Side-chain swaps in a minibinder for guanine phosphoribosyltransferase

How can a small helical protein cover a surface where greasy side chains lie among charged ones, without burying a charge unpartnered? This site on guanine phosphoribosyltransferase from Spironucleus salmonicida posed that problem across helices, strands and loops. All structures and binding outcomes here were computed, not measured.

Target: MSTCKVTNRPISEITAGIRAQYNLKSNAHLLLTIEEVQFIVEKLARNIENHYKDIVTESNPLYIVGLLTGAYHIVSDITRRLSIPVRVSFIKVSSYQGTEQQDAKITGVTDEIRSAENVLIVDELWDTGNSVLAVQKLLKGGEICVAFAKDMGAVGTVKFLGNASLPDIWLLGYGLDCNGYGRNWPCVVYLNDQELAAVAQFRRELAIE

Starting binder: SRFRRFVEGLSPEARAILAKVKVEQIQAILSRLEVLTEMLAEAVAKGDDPEKEERLREIIRELIRSLEETIRQLEETTS

A model of the two together, with the target as the first chain:
Amino acid sequence: MSTCKVTNRPISEITAGIRAQYNLKSNAHLLLTIEEVQFIVEKLARNIENHYKDIVTESNPLYIVGLLTGAYHIVSDITRRLSIPVRVSFIKVSSYQGTEQQDAKITGVTDEIRSAENVLIVDELWDTGNSVLAVQKLLKGGEICVAFAKDMGAVGTVKFLGNASLPDIWLLGYGLDCNGYGRNWPCVVYLNDQELAAVAQFRRELAIE
Amino acid sequence: SRFRRFVEGLSPEARAILAKVKVEQIQAILSRLEVLTEMLAEAVAKGDDPEKEERLREIIRELIRSLEETIRQLEETTS
Repeated sequence: MSTCKVTNRPISEITAGIRAQYNLKSNAHLLLTIEEVQFIVEKLARNIENHYKDIVTESNPLYIVGLLTGAYHIVSDITRRLSIPVRVSFIKVSSYQGTEQQDAKITGVTDEIRSAENVLIVDELWDTGNSVLAVQKLLKGGEICVAFAKDMGAVGTVKFLGNASLPDIWLLGYGLDCNGYGRNWPCVVYLNDQELAAVAQFRRELAIE
Repeated sequence: SRFRRFVEGLSPEARAILAKVKVEQIQAILSRLEVLTEMLAEAVAKGDDPEKEERLREIIRELIRSLEETIRQLEETTS
């Protein structure tokens, strides 16, 4: 496994891609390197394993339910570090805009997941927590794992919480994206309000519809 | 300072935007320092990779200097 390419990938290459696509005049900012992200995820995996190792069995495994699309990094990274019995699935949570009475739409929940005794709901970022909480309510249970939270809003609710002190700004990488861009990056970067305004203006100019 | 002179030339609206940017930068540095200090503590406890320890200490020192400068700029922006 070559971790040197990913670990040593210069942030300037990642941010240059953002600047080129969105015609930005300022640098995007490194928040967490891949090594720093992997440290967070390794600790999460250890905590998950330690919690479930005396609970789960081959006939009653841990059901890991990732939220599409952003959780694919964290689910893959965590599960490759677990030695306990696991089953992996992904579901989609979406909300519709319109009237004030919109509810989250959740699709992909199987009968196996609904009947599971040990469910872990996984997402990469807790901003408001609405998506993971909606899933927890639908399943009437399950613990929550997130890699990152903006401020301390997740403390006390999320059992497996990585870094709880990320700033309340737009983040890219490790599943977090801007119009699909940046989702696959192995690190986390951020854009300030000036850069976000430029991205929003560029996006409007490309949207013909 | 040169930064102070720059700020003194800004409108109140421009200063408010700059202050918000400085706050965001401070928060990002603090978040990263939290992760790095945990990484350093774990590396010290293992004791098997002094090159990693030195690299982490250097990064942390650089971030602390950046934090101090950014706080100074925020103070100048809001005073």

The 79-residue binder made most of its contacts through its second helix. Each variant was built on the current lead, initially this starting design, and compared with it.

In the p.Gln25Glu + p.Glu42Asp variant, the predicted interaction was strengthened, and it became the current lead. On the second helix, residue 25 went from grazing target His29 and Tyr190 to grazing only Tyr190. The shorter Asp42 still rested on target Phe39 but lost the salt bridge to Arg46. These contacts did not explain the gain, and neither swap was tested alone.

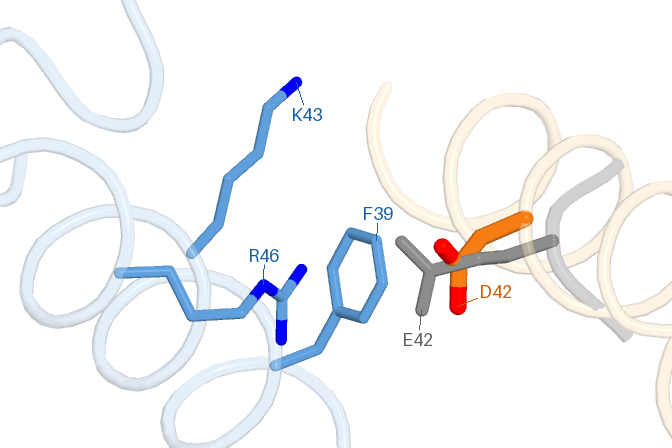
The p.Glu42Asp swap near target Phe39, Lys43 and Arg46, with the old side chain gray, the new one orange and target residues blue. Each close-up shows one of several predicted models, with close polar atoms joined by dashes; the description keeps to bonds found in a majority of the models.

The p.Thr78Ile swap left the binder on par with the current lead in predicted binding and was not kept. Neither residue, at the end of the third helix, steadily touched the target, although binder Val21 and Val35 lost contacts elsewhere.

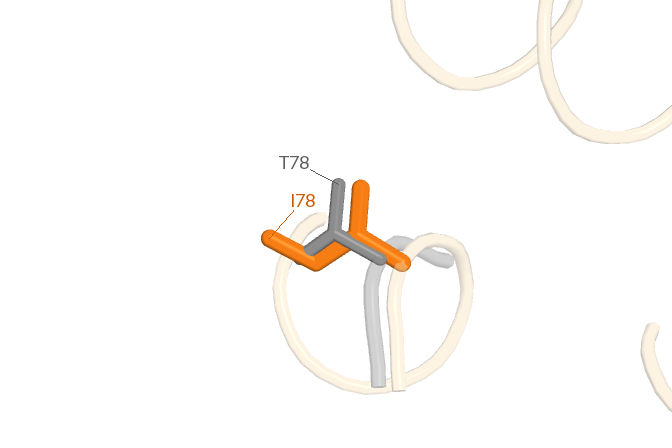
The p.Thr78Ile swap, with no target residue close enough to draw.

The effect of p.Leu36Phe on modelled binding was a large reduction. Binder Leu36 had lain against target Glu36, and with phenylalanine no reliable complex emerged. The rigid ring may not have fitted there.

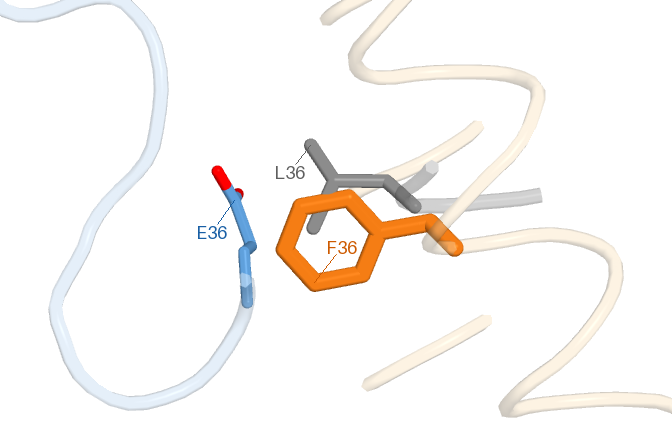
The p.Leu36Phe swap beside target Glu36.

Introduced into the current lead, p.Glu34Thr + p.Val35Arg produced a large predicted loss, leaving the binding geometry uncertain. Binder Glu34 had hydrogen-bonded to target Ser165, while Val35 nestled against target Leu32, Glu36, Ile40 and Asn163. A long, charged arginine plausibly suited that partly hydrophobic niche poorly, though threonine could also have contributed.

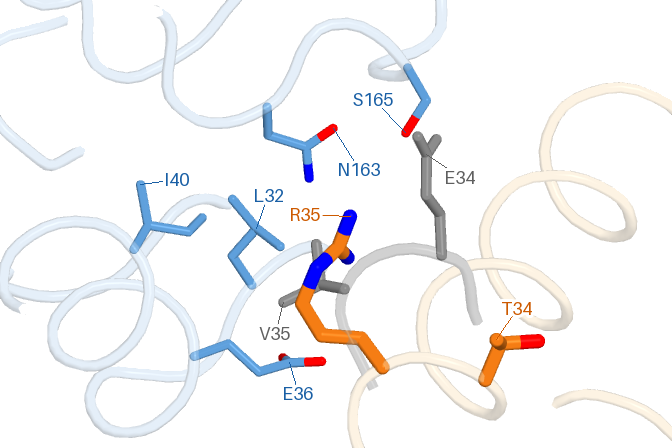
The p.Glu34Thr + p.Val35Arg swaps near target Leu32, Glu36, Ile40, Asn163 and Ser165.

The p.Glu24Asn swap made a stronger predicted binder, which became the current lead. Binder Glu24 had touched target Ile169 while sitting near the like-charged Asp193. Neutral Asn24 hydrogen-bonded to target Asn192 instead. Relief of repulsion probably helped, even though binder Val35 slipped away from target Asn163.

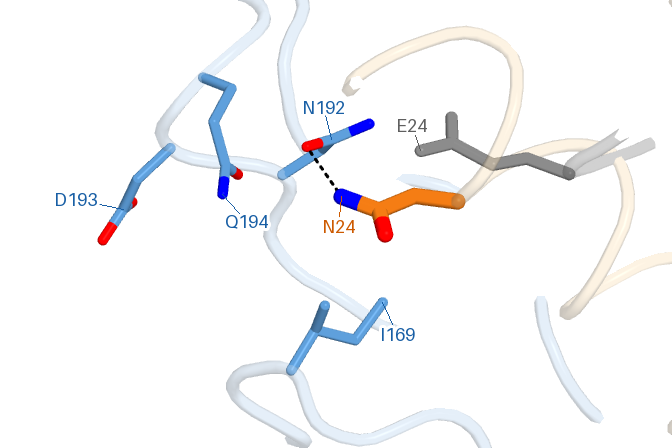
The p.Glu24Asn swap near target Ile169, Asn192 and Asp193.

Engagement of the target was predicted to fall sharply with p.Met39Ser. Binder Met39 had stretched across target Glu35, Glu36 and Phe39, and the variant had no dependable placement. Small, polar serine presumably could not cover that ring and the glutamates' aliphatic stems.

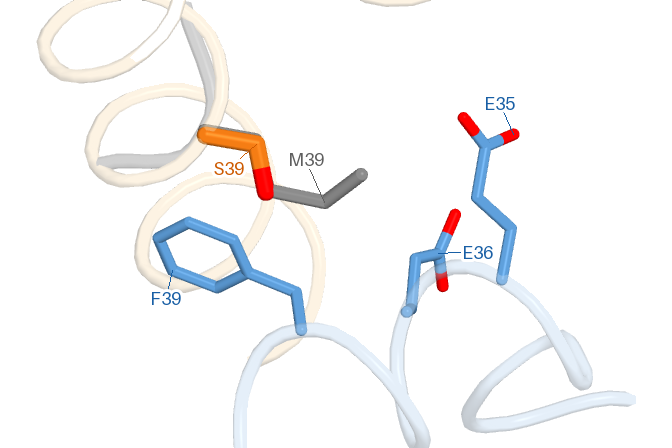
The p.Met39Ser variant laid onto the earlier pose, near target Glu35, Glu36 and Phe39.

In the p.Ser31Ala + p.Val35Ala variant, the modelled interaction was greatly weakened, with no convincing docked arrangement. Binder Ser31 had touched target Leu166 and hydrogen-bonded to the Ser165 backbone, while Val35 filled its niche by target Leu32 and Ile40. The alanines removed both a hydroxyl and nonpolar bulk, and either might have mattered.

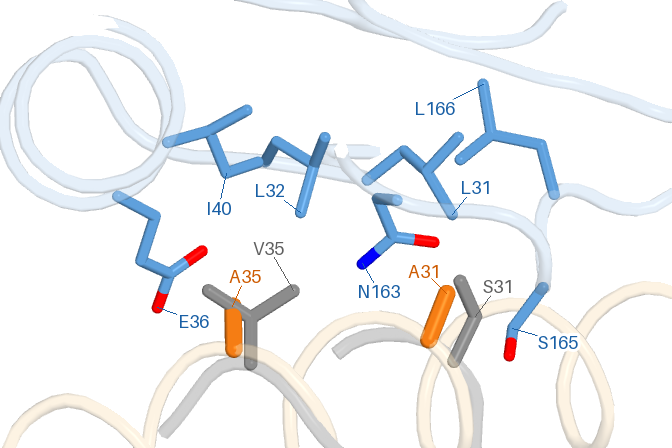
The p.Ser31Ala + p.Val35Ala swaps near target Leu32, Ile40, Ser165 and Leu166.

The p.Phe6Ile + p.Ile17His variant matched the current lead in predicted binding and was set aside. On the first helix, Ile6 lost the contact that phenylalanine had made with target Phe202. On the second, His17 kept isoleucine's contact with target Gln194 and added a hydrogen bond to it. The binder shifted, and loss and gain may have cancelled.

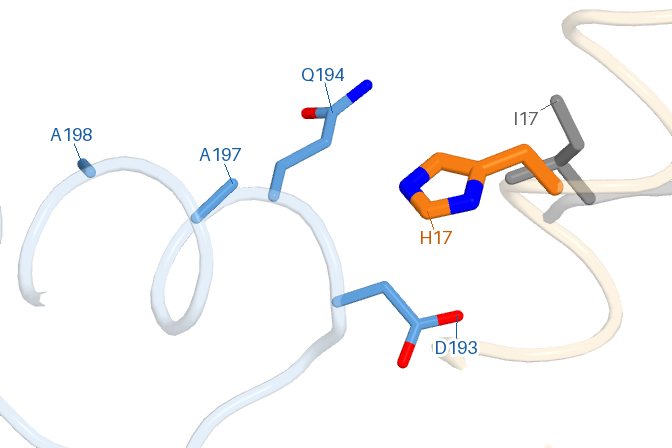
The p.Ile17His swap near target Asp193 and Gln194.

The computed effect of p.Gly9Lys + p.Glu25Trp was a large reduction in binding. Residue 9, on the first helix, made no steady target contact before or after. Where Glu25 had skimmed target Tyr190, tryptophan pressed on Pro167, Ile169 and Tyr190, but the binder moved and Asn24 lost its hydrogen bond to target Asn192. The added bulk may have displaced the helix, although lysine could not be excluded as a cause.

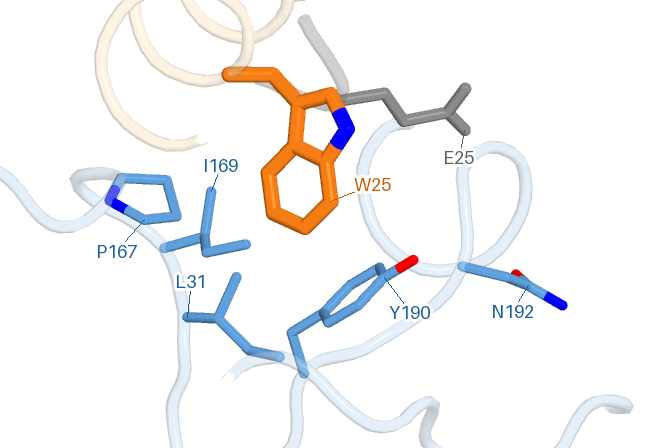
The p.Glu25Trp swap near target Pro167, Ile169, Tyr190 and Asn192.

Tried again, now alongside Asn24, p.Leu36Phe produced a large loss in predicted binding. Leucine's contact with target Glu36 once more gave way to an unresolved complex, supporting the inference that the ring fitted poorly.

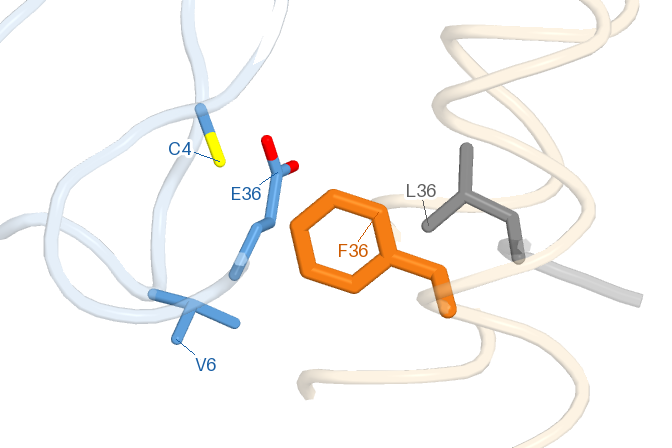
The p.Leu36Phe swap near target Cys4, Val6 and Glu36.

The p.Glu25Asp swap left an equally good predicted binder and was not retained. Aspartate turned a glancing contact with target Tyr190 into a hydrogen bond. As the binder shifted, its Leu10 and Ala14 met target Val199 and its Glu13 met Phe202, but Asn24 and Ser31 lost their hydrogen bonds, apparently an even trade.

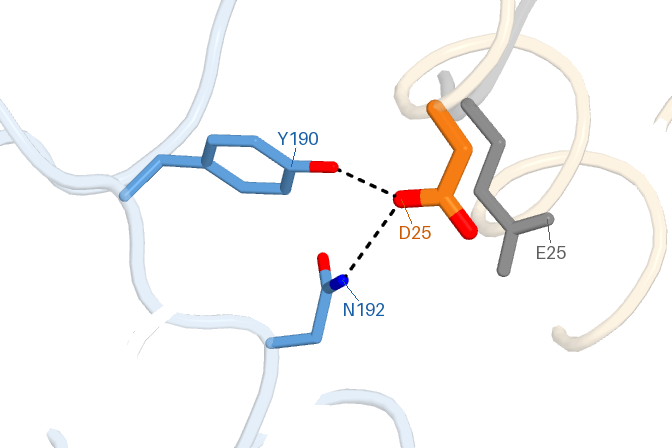
The p.Glu25Asp swap near target Tyr190 and Asn192.

Predicted engagement improved with p.Ser31Phe, which was carried forward into the current lead. Serine had touched target Leu166 and bonded to the Ser165 backbone, whereas the ring settled among target Leu31, Leu32, Asn163, Ala164 and Leu166. The binder repositioned, bringing its Phe6, Ile17 and Val35 against target Arg203, Glu195 and Asn163, respectively. Filling this largely nonpolar pocket seemingly outweighed losing the hydrogen bonds from binder residues 31 and 34 to target Ser165.

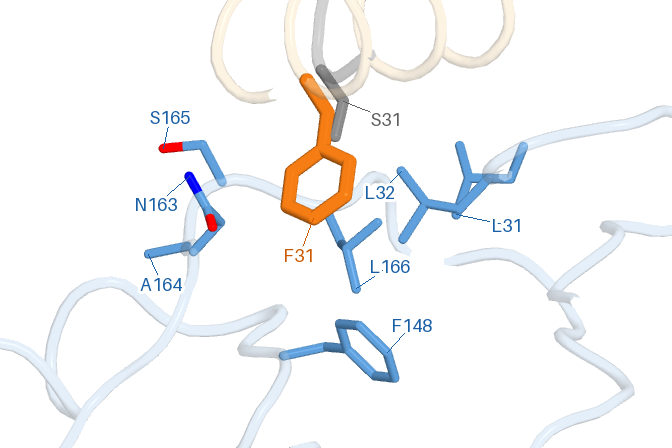
The p.Ser31Phe swap among target Leu31, Leu32, Asn163, Ala164 and Leu166.

In the p.Lys52Tyr variant, the predicted interaction was severely weakened, and no trustworthy pose remained. Lys52, on the third helix, had only brushed target Glu35. Losing a positive charge near that acid may have mattered, but so light a contact hardly explained the size of the drop.

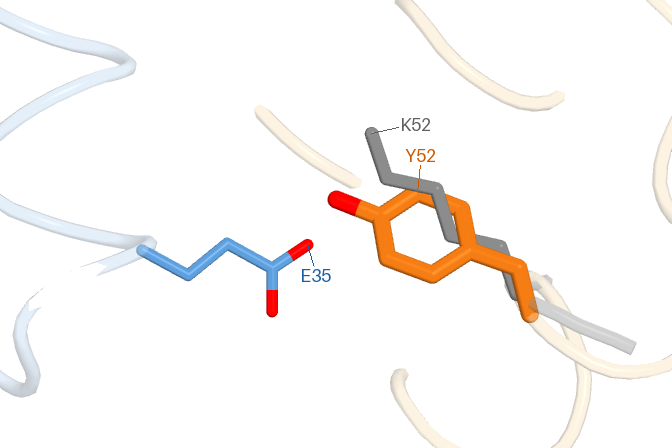
The p.Lys52Tyr variant laid onto the earlier pose, beside target Glu35.

The p.Leu10Phe + p.Leu36Ala variant was predicted to be inferior to the current lead. Leu10, in a binder loop, had rested on target Val199 and Phe202, whereas phenylalanine merely grazed Arg203. Ala36 no longer reached target Glu36, and binder Phe6 and Val21 also lost contacts. Either swap could have loosened the fit.

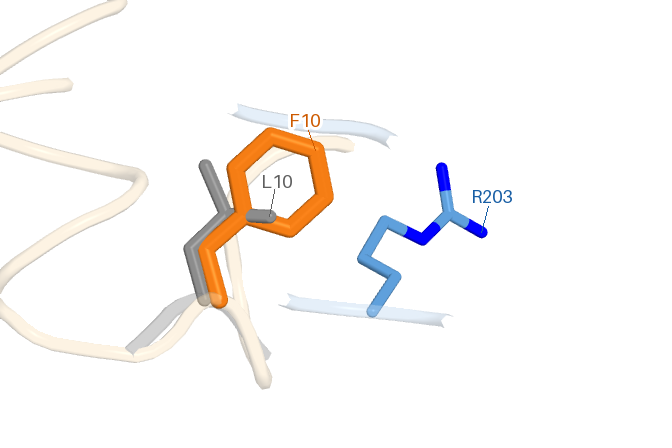
The p.Leu10Phe swap near target Arg203, with the old binder laid onto the new pose.

The effect of p.Ala28Leu on computed binding was neutral, so the current lead stayed. Leucine kept alanine's contact with target Tyr190 and also reached Leu31, Pro167 and Ile169. Binder Ser11 and Arg32 gained interactions, but Glu38 lost its hydrogen bond to target Asn163. More contact did not yield a better design.

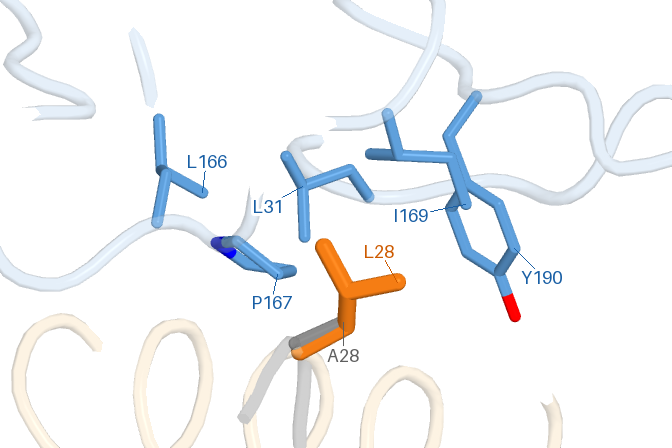
The p.Ala28Leu swap near target Leu31, Pro167, Ile169 and Tyr190.

Introducing p.Ala28Trp + p.Arg32Leu produced a large predicted loss, with no credible bound arrangement. Binder Ala28 had faced target Tyr190, while Arg32 lay on target Leu31 and formed a salt bridge with Glu36. Tryptophan may have overfilled a space that accepted leucine, and Leu32 could not supply arginine's charge, but the two effects were inseparable.

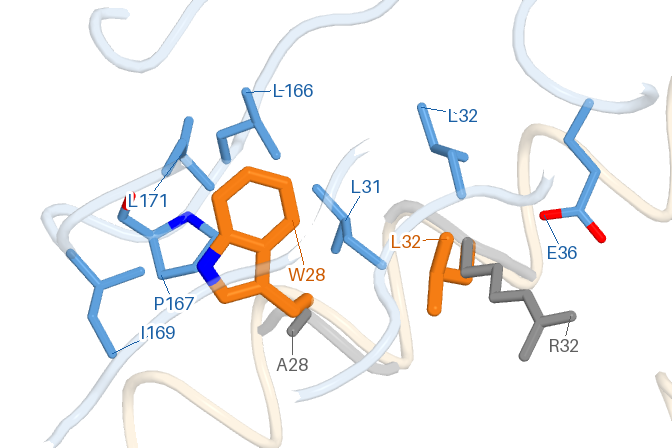
The p.Ala28Trp + p.Arg32Leu variant laid onto the earlier pose, near target Leu31, Glu36, Pro167 and Ile169.

The p.Val35Gly swap left a much weaker predicted binder. Valine had fitted against target Leu32, Glu36, Ile40 and Asn163, whereas glycine only skimmed Asn163, and binder Phe6, Val21 and Glu38 lost interactions too. Glycine probably emptied the niche and may have destabilized the helix. Together with the arginine and alanine variants, this suggested a need for compact nonpolar bulk.

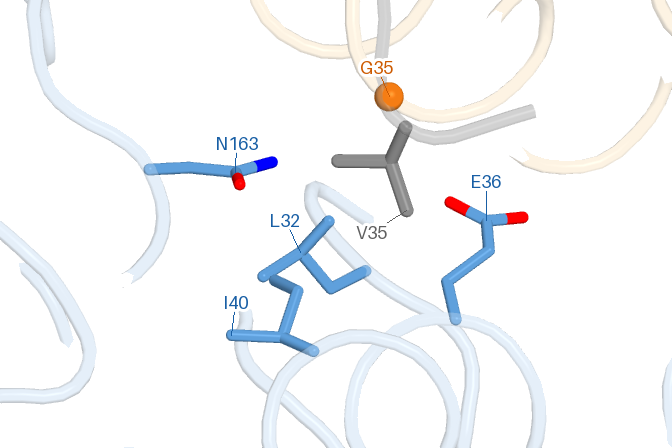
The p.Val35Gly swap near target Leu32, Glu36, Ile40 and Asn163.

The best design overall carried p.Glu24Asn + p.Gln25Glu + p.Ser31Phe + p.Glu42Asp. It was predicted to bind far better than the start, with a confidently modelled interface.

Final binder: SRFRRFVEGLSPEARAILAKVKVNEIQAILFRLEVLTEMLADAVAKGDDPEKEERLREIIRELIRSLEETIRQLEETTS

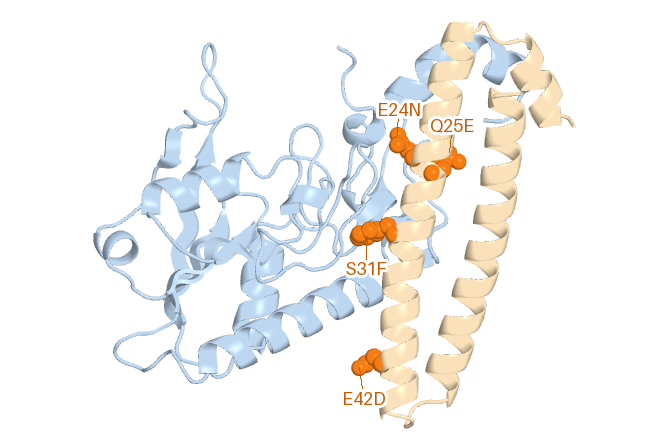
The final complex, with the target pale blue, the binder pale orange and side chains that differ from the start as orange spheres.

Against this target, the predictions favored a nonpolar core on the binder's second helix: Phe31 in the pocket by target Leu31, Leu32 and Leu166, Val35 against Leu32 and Ile40, Leu36 against Glu36, and Met39 across Glu35, Glu36 and Phe39. They preferred neutral asparagine to glutamate at binder position 24, perhaps more for its lack of charge than its hydrogen bond, since it ended up resting on target Pro167 and Ile169. Around that core, binder Arg32, Glu38 and Arg55 paired with target Glu36, Lys43 and Glu35, while binder Phe6 and Leu10 covered the helix bearing target Val199, though none of these was tested alone.

The predictions disfavored shrinking binder residues 35 or 39 and placing phenylalanine at 36 or tyrosine at 52. Less certainly, because the swaps came in pairs, they disfavored arginine at 35, tryptophan at 25 or 28, and removal of Arg32. Added bulk appeared to pay only where the target offered a pocket to receive it.